Student: The target is an Actinomycetes protein annotated as polyketide cyclase / dehydrase and lipid transport.

Target sequence: MSQTPEPVDRGTHVIARRIRVEASAEELYTIIANPHRHHELDGSGTVRTSAIGPRELRLGDRFRVDMRKYSIPYALTMVTTAAEPHRVVEWRHPGGHRWRWELQPEDAATVVTESYDYTGQPAPMRRLLELVGAHRDNGKGIAASLQRVHDRFART

Starting minibinder: HKLSEEQKKEILKLMKKLLKMSPTERAELLLEFLEKNKHSSDQKTIKVLLNAFFFFYFTNNIDDDDVDSILNILFSSDDDFHFYAY

Computed backbone of the complex, before any changes:
Amino acid sequence: MSQTPEPVDRGTHVIARRIRVEASAEELYTIIANPHRHHELDGSGTVRTSAIGPRELRLGDRFRVDMRKYSIPYALTMVTTAAEPHRVVEWRHPGGHRWRWELQPEDAATVVTESYDYTGQPAPMRRLLELVGAHRDNGKGIAASLQRVHDRFART
Amino acid sequence: HKLSEEQKKEILKLMKKLLKMSPTERAELLLEFLEKNKHSSDQKTIKVLLNAFFFFYFTNNIDDDDVDSILNILFSSDDDFHFYAY
Repeated sequence: MSQTPEPVDRGTHVIARRIRVEASAEELYTIIANPHRHHELDGSGTVRTSAIGPRELRLGDRFRVDMRKYSIPYALTMVTTAAEPHRVVEWRHPGGHRWRWELQPEDAATVVTESYDYTGQPAPMRRLLELVGAHRDNGKGIAASLQRVHDRFART
Repeated sequence: HKLSEEQKKEILKLMKKLLKMSPTERAELLLEFLEKNKHSSDQKTIKVLLNAFFFFYFTNNIDDDDVDSILNILFSSDDDFHFYAY
């Protein structure tokens, strides 16, 4: 049983980590594929409890999440780019990057991988994001979110 | 205290111009700006300008009525702003 999320190689412009979670893939998918429950997973501290969208994402679904940073409210509309029940959910952020969750059953538990993927952004934009450290900050957010999911289902 | 009203107006004009450009053109312009200013003594103002750009770029939403208040909040912040997408 992993205590902390570990790095996973998913390509040059992908930051990914994984952790073993003591829950079934079906149960985890119920949370991850439901934008109204994303605040339960958020390790960044910016996601609010309000969302507009379906309670189980399917390919092509749009959903809106209310956010707050520096006391500035804003909203993001995402587009679902993959939804494979109990296995994968992925969405594209308005900025062009993608967030992906992968669920691999392992006995009664699940290996959960979360990825930040900026491969599809233009090369100058990828360089700019790397220069300002956005990829490292998103990696910290991934680690915090995975730790939160792991701890939620951890035994005493 | 750090920026005049004239400077804020110039930043707003730049932001509106940048948001009408393609993503590639925006990034190239900003990379060139950073290269030209890499030795500037005012690195805090440069960082705040970048944070403002990324905030407006990722939210894809500029309301002229809100821009001054948003810029004032961003310019009064003394932390590293990195846009997190959850």

The structures and binding effects here are model predictions, not experimental findings.

What does L31→Y + F58→Y do to the binder?

Tutor: L31 rests against target P124, R127 and L128, and F58 against H93, G95, H97 and L129. The pair is predicted to weaken binding. No reliable pose emerges, so neither tyrosine can be singled out.

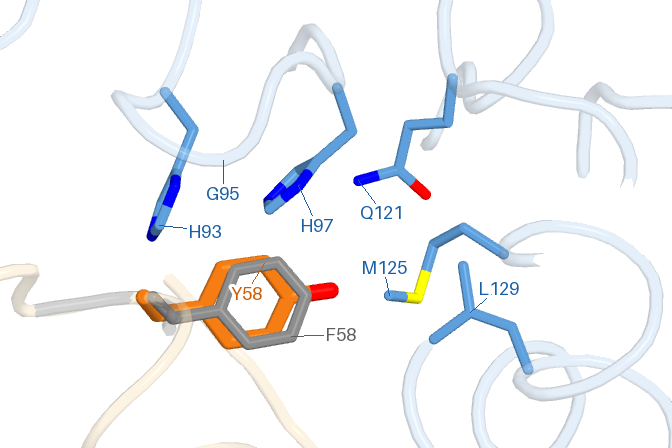
F58→Y near target H93, G95, H97 and L129, with the old side chain gray, the new one orange and target residues blue. The close-ups each come from a single predicted structure, whose polar contacts are dashed; the text follows the consensus of the predictions, so the two can differ.

Student: And N51→K?

Tutor: N51, in the binder's third helix, has no consistent contact. The modelled interaction gets stronger. Lysine reaches target Y70, perhaps by laying its long chain against the ring, and binder T24 picks up target P124. This becomes the template, the design that further mutations build on.

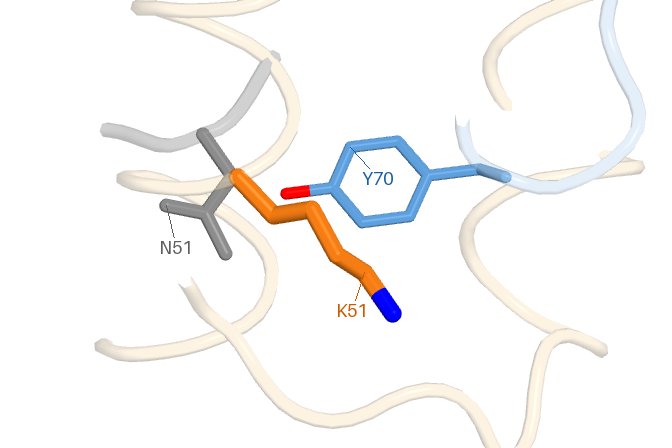
N51→K beside target Y70.

Student: What about L31→I?

Tutor: L31, in the second helix, touches target P124, R127 and L128. Predicted binding is essentially unchanged. Isoleucine, similarly sized and nonpolar, keeps the same partners. The template stays.

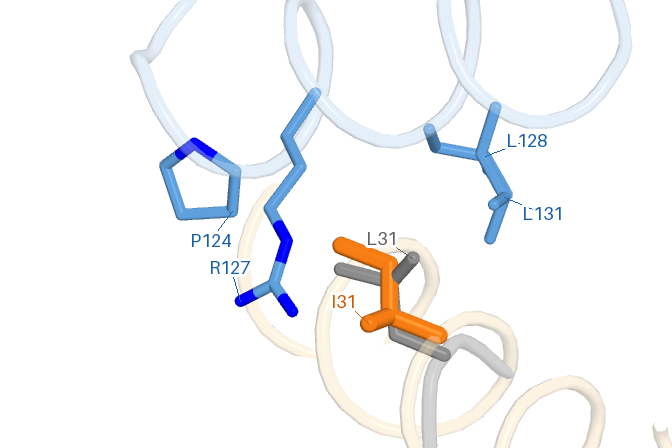
L31→I with target P124, R127, L128 and L131.

Student: How does P23→I fare?

Tutor: P23, also in the second helix, makes no lasting contact. This mutation is expected to enhance affinity, and it is kept. Isoleucine meets target M125, plausibly extending the hydrophobic interface, while binder L34 gains target L131.

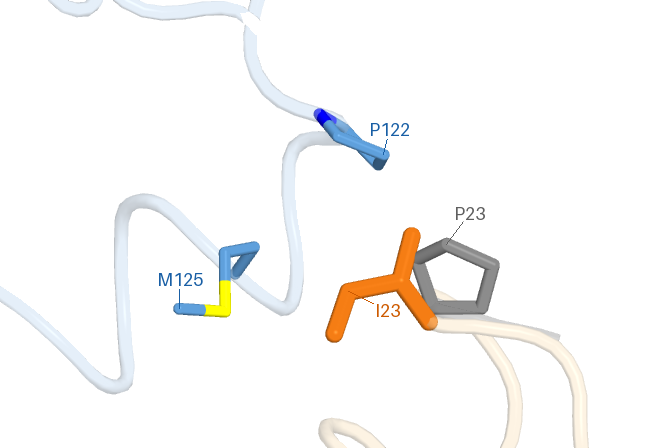
P23→I near target P122 and M125.

Student: What happens with Y57→Q?

Tutor: Y57, in the third helix, lies against target G95 and M125 and hydrogen-bonds to Q121 and the G95 backbone. The modelled interaction gets weaker, so tyrosine stays. Glutamine finds no stable partner, and binder F58 and T59 also lose contacts. It probably cannot match the ring's reach and surface.

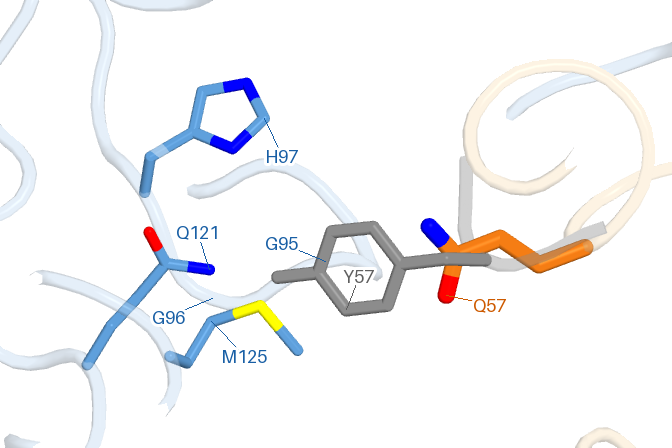
Y57→Q with target G95, H97, Q121 and M125.

Student: And F54→L + Y84→G?

Tutor: F54 sits among target M125, L128, L129 and V132, while Y84, in the binder's tail, touches K69 and Y74. The combination is expected to reduce affinity sharply and is dropped. Leucine retains only V132, glycine merely grazes the target, and binder D80 ends up near the like-charged target D137. Losing either ring could contribute.

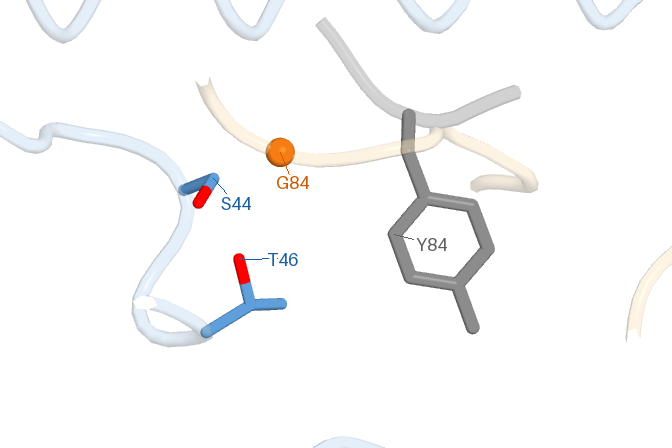
Y84→G near target S44 and T46, with the old binder laid onto the new pose.

Student: What does L34→I change?

Tutor: L34, in the second helix, contacts target L131. Expected affinity holds about steady. Isoleucine touches L131 too, so either shape seems acceptable. Despite some new tail contacts, the template remains.

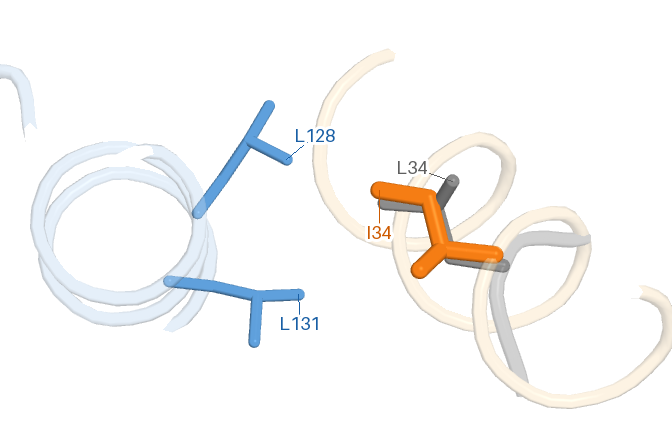
L34→I beside target L128 and L131.

Student: How about L31→I + F58→E?

Tutor: L31 covers target P124, R127 and L128; F58 now touches H97 and makes a backbone hydrogen bond with H93. Together they are predicted to strengthen binding, and both enter the template. I31 adds L131, while E58 hydrogen-bonds to Y74 and touches H93. A carboxylate may suit those polar rings. L31→I alone made little difference earlier, which hints at glutamate, but neither mutation is isolated on this template.

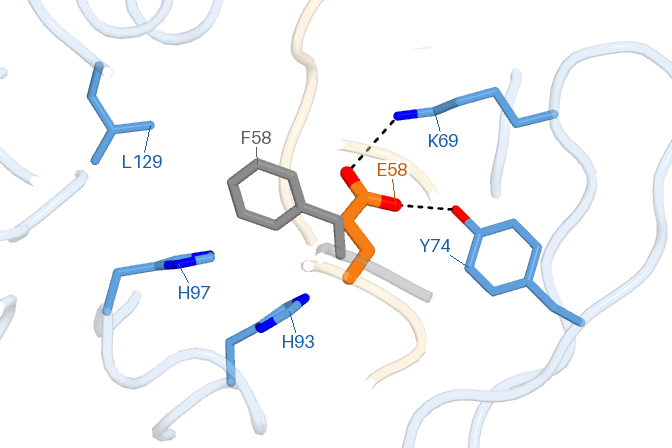
F58→E with target K69, Y74, H93 and H97.

Student: And F54→R + F83→Q?

Tutor: F54 nestles against target M125, L128, L129 and V132. F83, in the tail, contacts L129, A134 and N138, with a backbone hydrogen bond to D137. The modelled interaction gets much weaker, and the pair is discarded. Arginine touches V132 and A134 and forms a salt bridge with D137, but glutamine scarcely reaches the target, and binder E58 loses its bond to Y74. The salt bridge apparently cannot repay the lost hydrophobic packing.

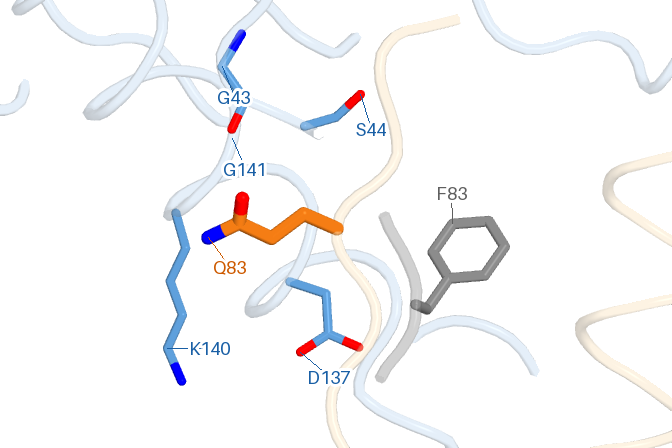
F83→Q near target D137, K140 and G141, with the old binder laid onto the new pose.

Student: What does Y57→Q do on this template?

Tutor: Here Y57 touches target G95 and M125 and hydrogen-bonds to Q121. Predicted binding hardly moves. Glutamine only brushes M125, but binder I23 and F55 gain contacts as K51 and F53 lose some. That rearrangement may compensate, though the contacts don't settle it. The template keeps tyrosine.

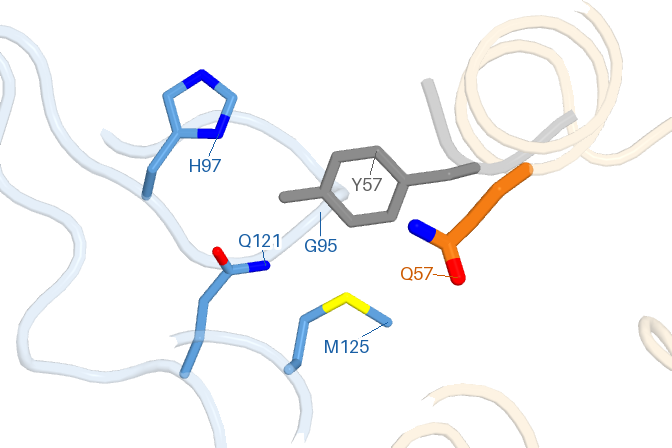
Y57→Q with target G95, H97, Q121 and M125.

Student: What about L30→Q + N61→P + A85→S?

Tutor: L30 leans on target L128, and N61, in a loop, has no regular partner. A85, in the tail, touches W99 and makes a backbone hydrogen bond with N138. The trio is expected to enhance affinity and is carried forward. Q30 still meets L128, and P61 has no steady contact. S85 hydrogen-bonds to H93, with backbone bonds to W99 and N138. Serine may anchor the tail and proline may stiffen the loop, but the credit cannot be divided.

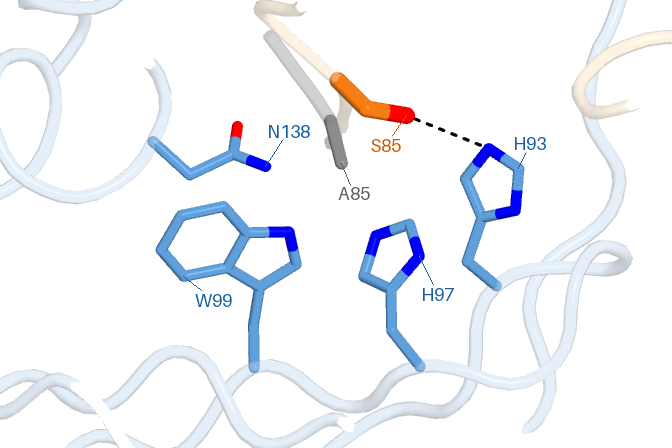
A85→S among target H93, H97, W99 and N138.

Student: And F56→G + Y57→Q?

Tutor: F56 has no persistent target contact. Y57 now lies against target H93, G95, H97, M125 and L129, hydrogen-bonding to H97 and Q121. These mutations are predicted to weaken binding greatly and are set aside. No dependable pose results. Glycine could loosen the helix, and glutamine removes a well-connected ring.

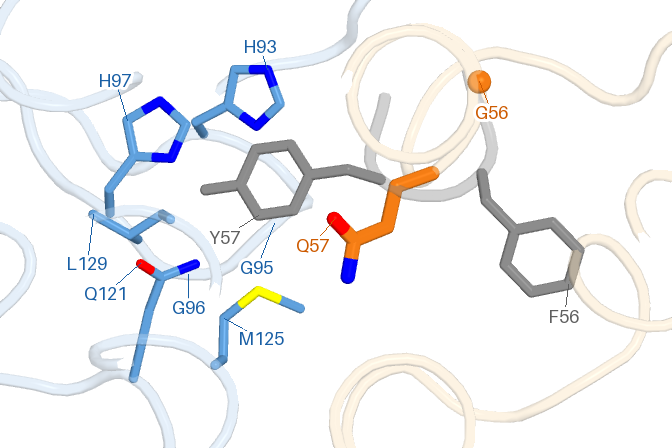
F56→G + Y57→Q near target H93, G95, H97, Q121 and M125.

Student: What if Y57→Q comes alone?

Tutor: Y57 starts with those same contacts. The modelled interaction again gets far weaker, so the template stands. Glutamine holds no steady contact, and binder T24, L50 and K51 lose partners. This mutation therefore suffices for a large predicted loss, without glycine. Since it was tolerated on the previous template, tyrosine's value seems to depend on how closely its surroundings engage it.

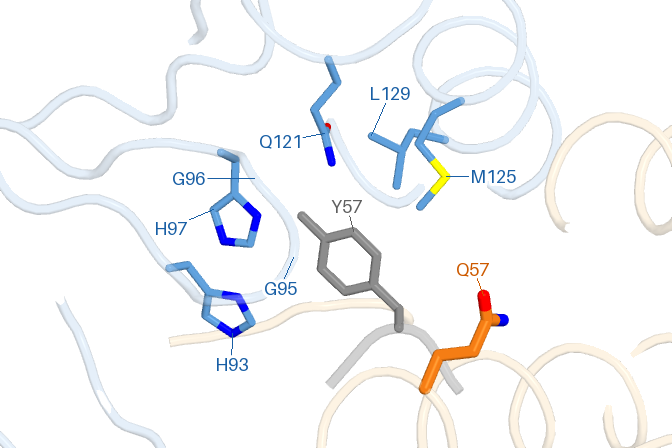
Y57→Q with target H93, H97, Q121, M125 and L129.

Student: How does I31→K + L50→Y turn out?

Tutor: I31 contacts target P124, R127, L128 and L131, and L50, in the third helix, touches V132. The pair is expected to reduce affinity severely and is not kept. There is no trustworthy pose to inspect. Lysine would bring positive charge near R127 and a nonpolar patch, and tyrosine might crowd V132; either could matter.

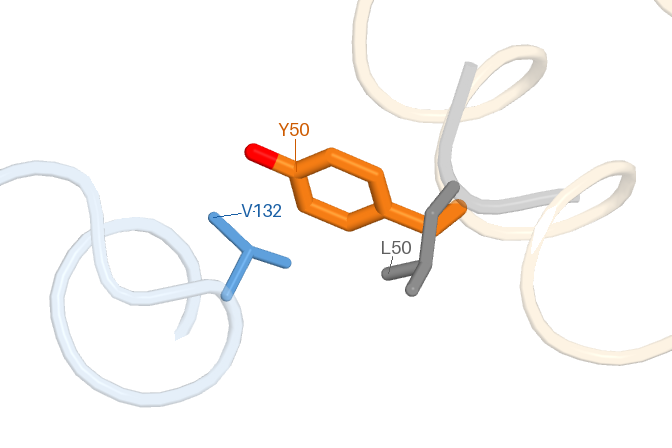
L50→Y near target V132, with the variant laid onto the earlier design's pose.

Student: And S69→N + H82→S?

Tutor: Binder S69, in the fourth helix, has no stable contact, while H82 makes backbone hydrogen bonds with target K69 and Y70. Predicted affinity stays about level. N69 also lacks a partner; S82 preserves both bonds and adds another to K69. Backbone bonding probably makes this position tolerant. The template is unchanged.

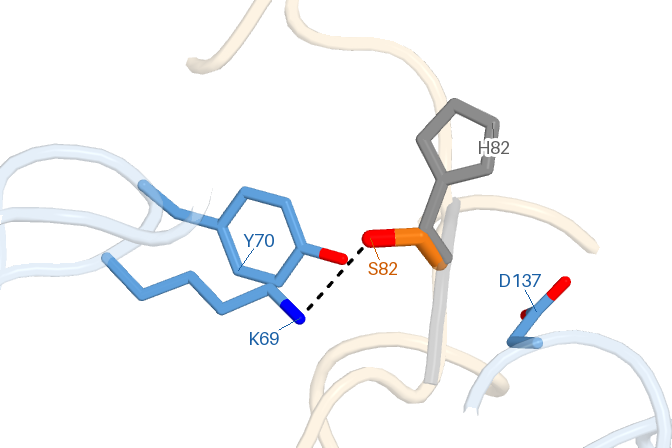
H82→S with target K69, Y70 and D137.

Student: Which design is best overall?

Tutor: The template carrying P23→I + L30→Q + L31→I + N51→K + F58→E + N61→P + A85→S. Its modelled interaction is much stronger than the starting design's, and its interface is confidently predicted.

Final sequence: HKLSEEQKKEILKLMKKLLKMSITERAELQIEFLEKNKHSSDQKTIKVLLKAFFFFYETNPIDDDDVDSILNILFSSDDDFHFYSY

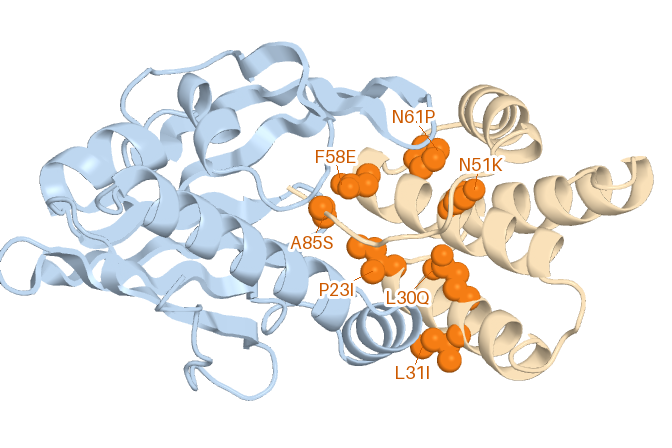
The final complex, with the target pale blue, the binder pale orange and side chains that differ from the start as orange spheres.

Student: So what does this target want from a binder?

Tutor: The predictions favor nonpolar cover for the target helix spanning P124 to V132, from binder A27, I31, L34, L50 and F83. Leucine or isoleucine serves at 31 and 34. Isoleucine is favored over proline at 23, although its M125 contact does not persist.

In the binder's third helix, they favor lysine at 51 against target Y70, F55 against I72 and Y74, and tyrosine at 57 for both packing and hydrogen bonds. Glutamate at 58 and serine at 85 supply polar partners around target H93, though each arrived with other mutations. The tail adds backbone hydrogen bonds, and its Y86, never varied, sits among target H38, F63, V65, M67, M78 and W91.

The predictions argue against glutamine at 57 in the final setting. On evidence from paired mutations only, they also discourage giving up the rings at 54, 83 and 84, placing lysine or tyrosine at 31, or placing tyrosine at 50 or 58.